# A minibinder interface on a subtilisin-like protease domain protein

The target was a subtilisin-like protease fibronectin type-III domain-containing protein from the PACMAD clade.

Target sequence: MSNPKKAAEPGLVYDVSPGDYIGYLCGLYTSQEVSMIARQVVNCSDVTVIPESMLNYPSISVVFQQTSNQDEPVVVQRKVKNVGNKVPWVYVPMVDMPPDEDVTIDVSPRELVFTQVNQEQSFNVTIWPRQNGARLVQGAIRWVSGTSTVRSAITISFA

Starting minibinder: MKERDKEKIIKAFAILGGFLKHFFPDDSKEELLEQGEDFLKIVPKDDEEIKRTVREIFEEVLER

The predicted pose of the binder on its target:
Amino acid sequence: MSNPKKAAEPGLVYDVSPGDYIGYLCGLYTSQEVSMIARQVVNCSDVTVIPESMLNYPSISVVFQQTSNQDEPVVVQRKVKNVGNKVPWVYVPMVDMPPDEDVTIDVSPRELVFTQVNQEQSFNVTIWPRQNGARLVQGAIRWVSGTSTVRSAITISFA
Amino acid sequence: MKERDKEKIIKAFAILGGFLKHFFPDDSKEELLEQGEDFLKIVPKDDEEIKRTVREIFEEVLER
């Protein structure tokens, strides 16, 4: 019988279920399309539809339109849950973006502090469009605590 | 007319990649990319720019 790991891995998770994803997708696609994605039979008429803004998924996708005002940022809120077993647990955000200055990104707050297992904390990612030379800008946010890192992809498109 | 919004398609691919990575961790990257190609059926056939964009997003989101 193998032993448990010597130390538990600290970690954050996004509290999102297959049902949440299905609710989002059913607002945009047919039952057949959603069934293909979810790899199960889905009847969207039996599903409560939710908007993208209610979906707490582990990446960030922002689309700026040609008419987007550079003074009007997009704010994306996400919520994470501490499933690590060592408290207090402090995570600090690191933003990894390409060197081009097509966007400006701010993450607030500057740290997330957890004092209990299963405690949830929210954060905002604010994204300004800048001079638009790129069609697509991709990077990530890493929430870092010691040797633990939780990575969320960022994809920013200019339509 | 039931045309899908380019923004909705772009976001759906980012969300699809996240969903597949999160709930099907035993699948290889190749298997997940193949499922993403099947999903391209909903993209208008003559919009190659959006197809390129969503493939690039999908690959980034699947990055481990």

All structures and binding effects described here were predicted by computation, and none should be taken as an experimental result.

## The first helix and the surface around target Y57

Trial 1 introduced K11R, A12V, A14E and V61E into the binder, and predicted affinity was higher. R11 kept the lysine's salt bridge with target E52 and added hydrogen bonds to the side chain and backbone of target S59, although it lay near the like charge of target R78. V12 reached target L28 as well as Y29. Where A14 and V61 had only grazed the surface, the backbone of E14 and the side chain of E61 formed hydrogen bonds with target Y57.

The pose also shifted, so no single mutation could be credited. This design became the template, the best so far and the basis for subsequent trials.

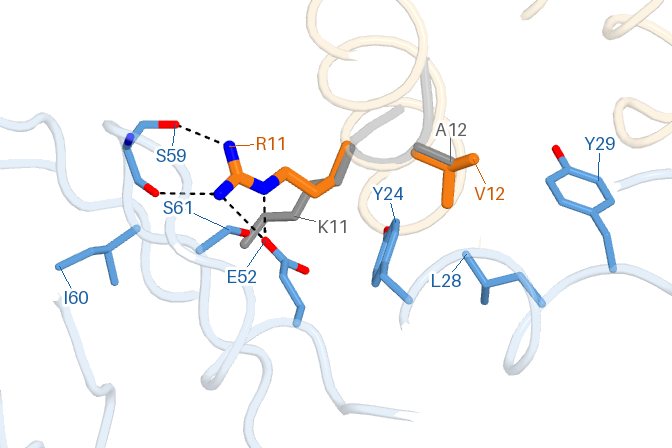
K11R and A12V near target L28, Y29, E52 and S59, with the old binder laid onto the new pose; old side chains are gray, new ones orange and target residues blue. Each close-up shows one of several predicted models, with close polar atoms joined by dashes; the text follows the consensus of the predictions, so the two can differ.

In trial 2, E14R lowered predicted affinity sharply. E14 had bonded to target Y57 through its backbone, which arginine could in principle also do, yet no reliable binding pose emerged. The longer side chain or its reversed charge may have been the obstacle, and the template was kept.

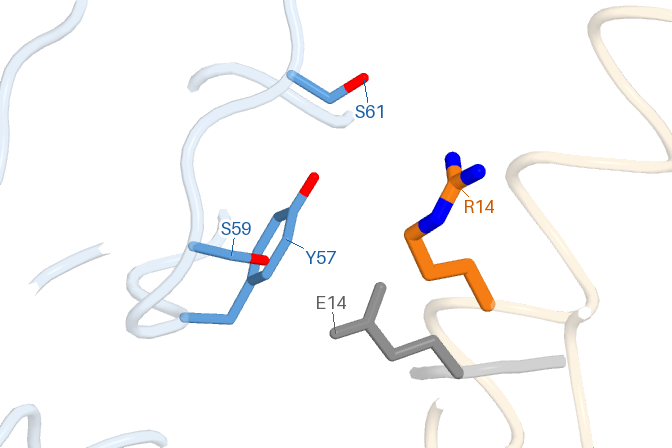
E14R beside target Y57, S59 and S61.

Trial 3 combined R4I, I15Y, D27G and R64W, giving a design expected to be a far weaker binder. Its placement on the target was uncertain. In the template, I15 nestled among target Y21, Y24, E52, L55 and Y57, where a tyrosine might have been too bulky. D27G also removed the acid that paired with target R39, while R4 had lain against target A159 and R64 had made little contact. The effects could not be separated, and none of the mutations was retained.

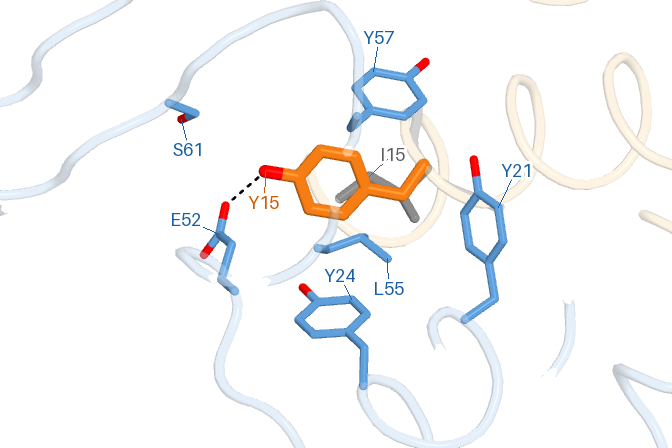
I15Y among target Y21, Y24, E52, L55 and Y57.

With E14D in trial 4, predicted affinity was lower. The charge and the backbone hydrogen bond to target Y57 both survived the shortening. Farther away, binder F24 lost target A38 while the second helix gained some packing, so the contacts offered no clear explanation. Glutamate stayed, having outperformed both a shorter acid and a longer base.

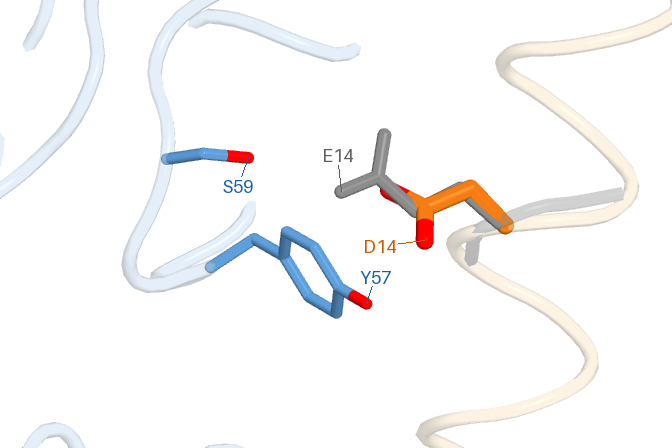
E14D next to target Y57 and S59.

## The central contacts and their rim

The trial 5 design, carrying R11V, F19Y, F23L and F39Q, was expected to bind much more weakly and was set aside. The model could not place it with confidence. Valine could not reproduce the bonds from R11 to target E52 and S59. The other mutations altered the phenylalanines covering target P18, Y21, I37 and A38, bringing polar groups to positions 19 and 39. Any of these changes could have contributed.

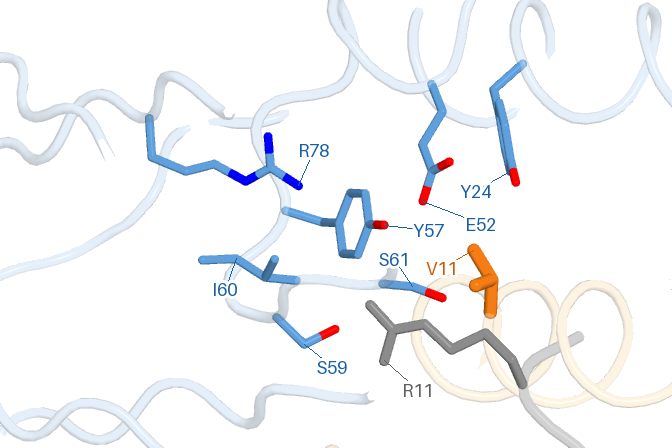
R11V near target E52, S59, S61 and R78.

Trial 6 made K41Y alone, and predicted affinity fell. On the binder's second helix, K41 had formed a salt bridge with target E33, whereas tyrosine merely brushed E33 and M36. Losing the charge pair was a plausible cause, though packing changed elsewhere too. The template kept its lysine.

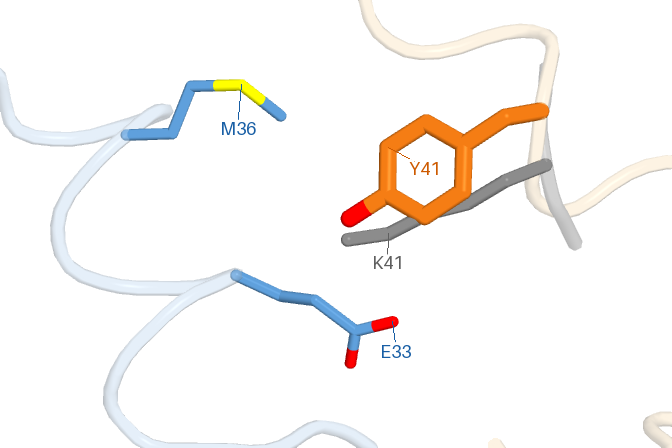
K41Y beside target E33 and M36.

For I15N, L16Y, F19I and L32F together, in trial 7, predicted affinity was far lower. No dependable pose was found, and the design was dropped. Binder I15, L16 and F19 had formed a hydrophobic face against target Y21, Y24, L25, I37 and neighboring residues, while L32 hardly touched the target. Burying an asparagine is costly unless its amide finds partners, and the changes at 16 and 19 may have further spoiled the fit.

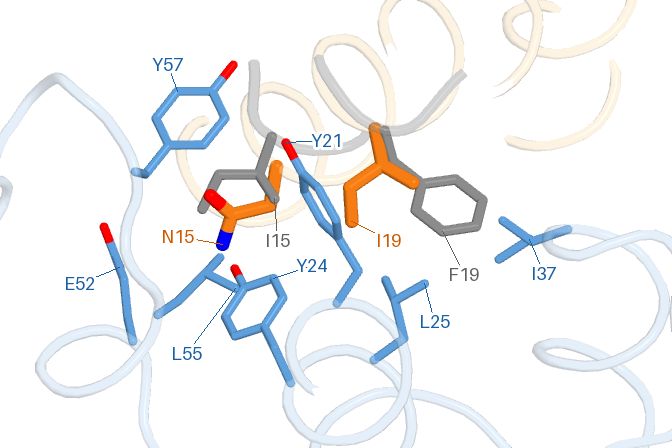
I15N and F19I near target Y21, Y24, L25 and I37, with the variant laid onto the earlier design's pose.

Trial 8 brought in K8R, R11Q, L16I and Q35M, and the result was expected to be a much weaker binder. It too lacked a trustworthy pose and was discarded. K8 had made no stable contact, but R11Q removed the charge facing target E52, and Q35M removed the amide that bonded to target R39 and the backbone of I37. L16I moved a side-chain branch closer to the helix backbone, near target L25. The lost polar bonds were reasonable suspects, though neither loss was tested alone.

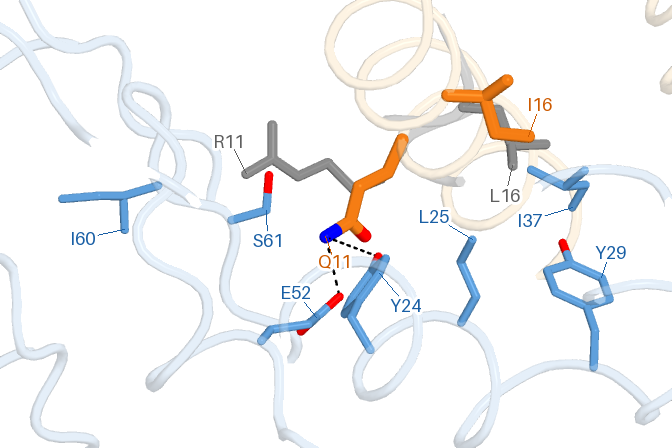
R11Q and L16I near target L25, Y29, I37, E52 and S61.

Predicted affinity declined with R11Y, G18Y, F19M and F24D in trial 9. In a shifted pose, Y11 rested against target E52 and Y57 without arginine's salt bridge or its bonds to S59. M19 left target I37 and A38 for V16 and P18, and D24 lost the phenylalanine's hold on target A38 and R39. Y18 made new contacts with target Y14, V16, Y57 and P58, and binder K8 paired with target E52. These gains apparently fell short of the losses, and the template stood.

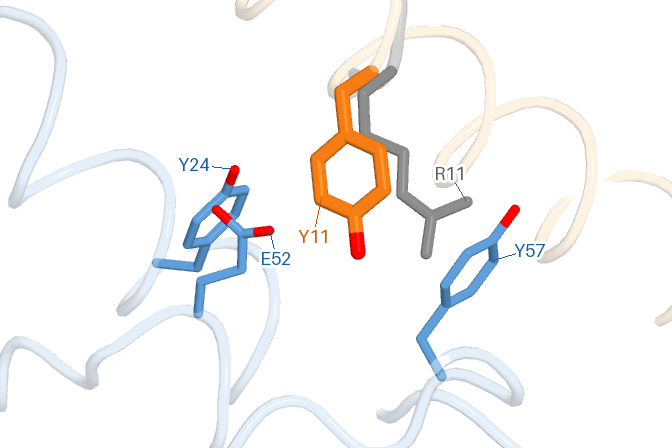
R11Y near target Y24, E52 and Y57, with the old binder laid onto the new pose.

## The flanks of the first helix

In trial 10, V12W produced a design expected to be a weaker binder. Tryptophan touched target L28 and Y29, just as valine had, so its extra bulk reached no new partner. The contacts did not otherwise account for the decline, and valine remained.

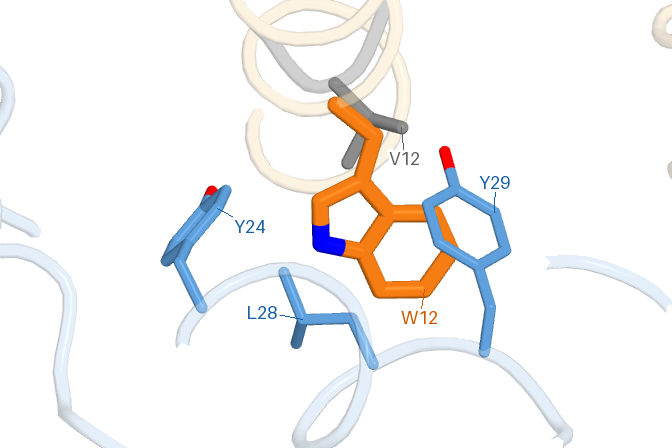
V12W against target Y24, L28 and Y29.

Trial 11 tested E7L, and predicted affinity rose. The glutamate had formed a salt bridge with target R135, while leucine packed against V63 on a target strand. An exposed salt bridge often contributes little because water competes for both charges, so covering a nonpolar patch may have been worth more. Although binder V12 lost target L28 and binder F24 lost target A38, the mutation entered the template.

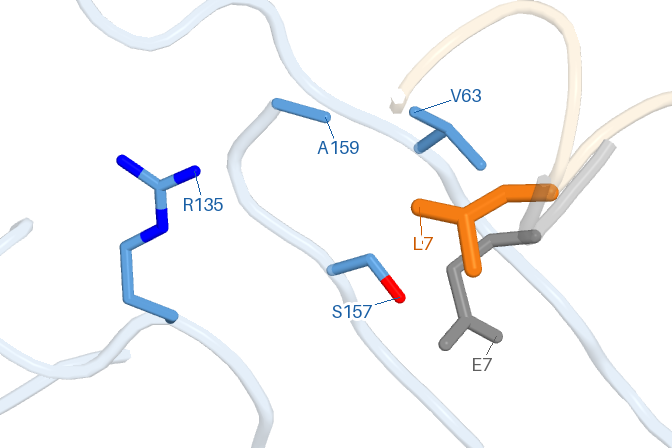
E7L near target V63, R135, S157 and A159.

After F23M in trial 12, the design was expected to be a much stronger binder. F23 had contacted target P18 and Y21, and methionine kept only P18. One helical turn away, however, binder F19 gained target I22 and L25, and farther along the helix K8 formed a salt bridge with target E52. The slimmer, more flexible methionine may have let the helix settle more closely, which would place the benefit mainly with its neighbors. This design became the new template.

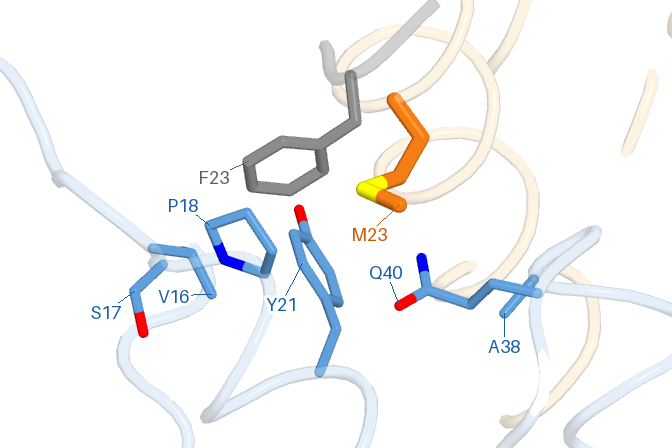
F23M near target S17, P18, Y21 and A38.

Trial 13 applied L16F, G18A, F19M and L20F, and predicted affinity dropped steeply. F16 added target Y29 to its contact with L25, and F20 touched target I37 as leucine had. M19 kept target Y21 and L25 but lost I22, I37 and A38. A18 packed against target Y57, while the backbone hydrogen bonds to that tyrosine from binder positions 14 and 18 disappeared, as did the K8 salt bridge. Thinner packing at 19 and crowding at 18 were both possible causes. None of these mutations was carried forward.

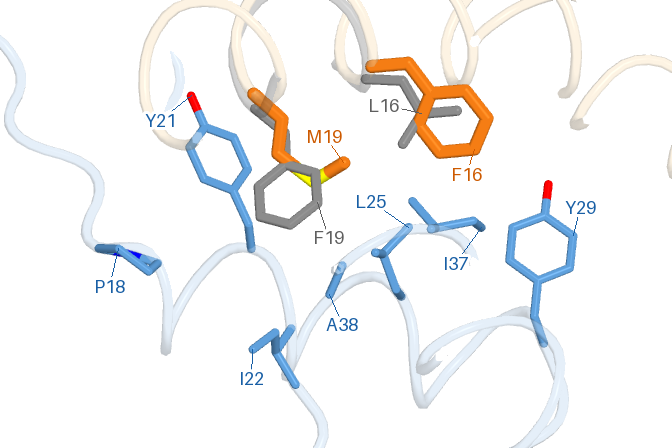
F19M and L16F near target Y21, I22, L25, Y29, I37 and A38.

## The second helix and the surface from target Y29 to R39

F39Q, tested alone in trial 14, lowered predicted affinity. The binder's phenylalanine had spanned target Y29, E33, M36 and I37, but glutamine reached only I37. Binder K8 also lost its salt bridge. This largely nonpolar surface appeared to suit a broad ring better than an amide, and F39 was retained.

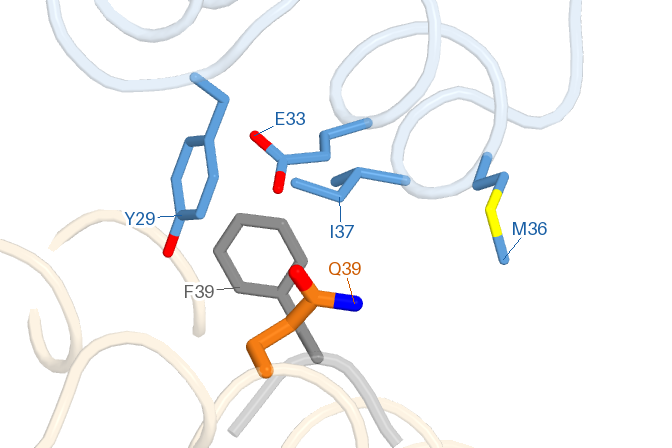
F39Q beside target Y29, E33, M36 and I37.

Trial 15 joined L7F, G18S, L32I and I42Y in a design expected to be a far weaker binder. F7 left target V63 for L136. S18 bonded to target Y21 but lacked the glycine's backbone hydrogen bond to Y57. Y42 gained a hydrogen bond to target E33 while giving up M36, and I32 made no lasting contact. The new hydrogen bonds apparently did not offset the lost contacts, which again included the K8 salt bridge, and the template was unchanged.

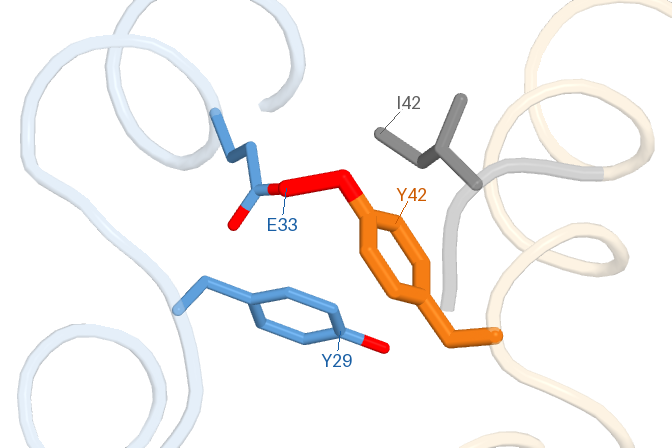
I42Y near target Y29 and E33, with the old binder laid onto the new pose.

In trial 16, Q35H left predicted affinity about the same. Histidine reproduced the glutamine's packing and its hydrogen bonds to target R39 and the backbone of I37, although binder D27 lost its salt bridge with that arginine. Either polar side chain seemed able to fill the role, and the template kept glutamine.

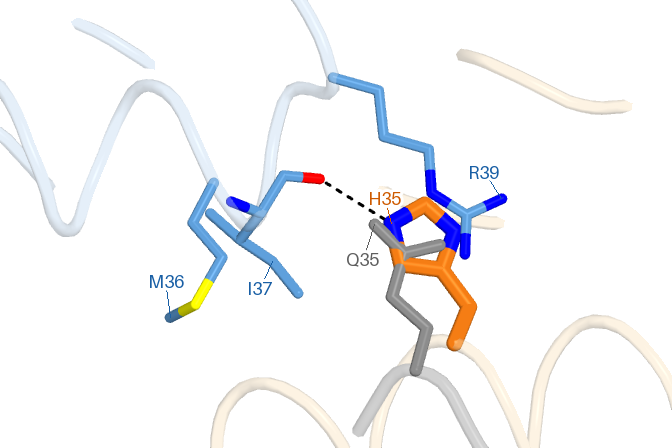
Q35H beside target M36, I37 and R39.

## The assembled interface

The best design overall came from trial 12 and carried E7L, K11R, A12V, A14E, F23M and V61E. Its interface was modelled with confidence, and its predicted affinity was much higher than that of the starting binder.

Final minibinder: MKERDKLKIIRVFEILGGFLKHMFPDDSKEELLEQGEDFLKIVPKDDEEIKRTVREIFEEELER

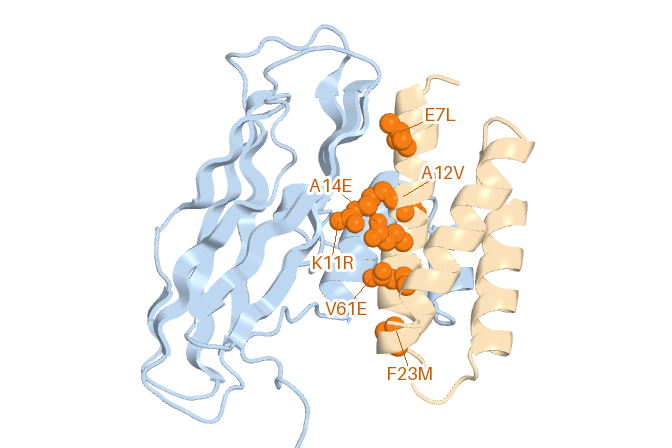
The final complex, with the target in pale blue, the binder in pale orange and side chains that differ from the start as orange spheres.

The predictions favored a hydrophobic center built from binder I15, L16 and F19, fitted against target Y21, I22, Y24, L25, I37 and Y57. On the second helix, they favored F39 across target Y29, M36 and I37. Single mutations supported moderately sized nonpolar residues around this center: leucine at 7 on target V63, valine at 12 on target Y29 and, most strongly, methionine at 23 on target P18.

The preferred polar arrangement placed binder K8 and R11 against target E52, with R11 also bonding to S59. Binder E14, G18 and E61 met target Y57, and glutamine or histidine at 35 engaged target R39 and the backbone of I37. Lysine was preferred to tyrosine at 41, near target E33.

The predictions argued against tryptophan at 12, arginine or aspartate at 14, and glutamine at 39. They also disfavored every design that replaced R11, I15, L16, G18 or F19, although those replacements always came with other mutations, leaving their individual costs uncertain.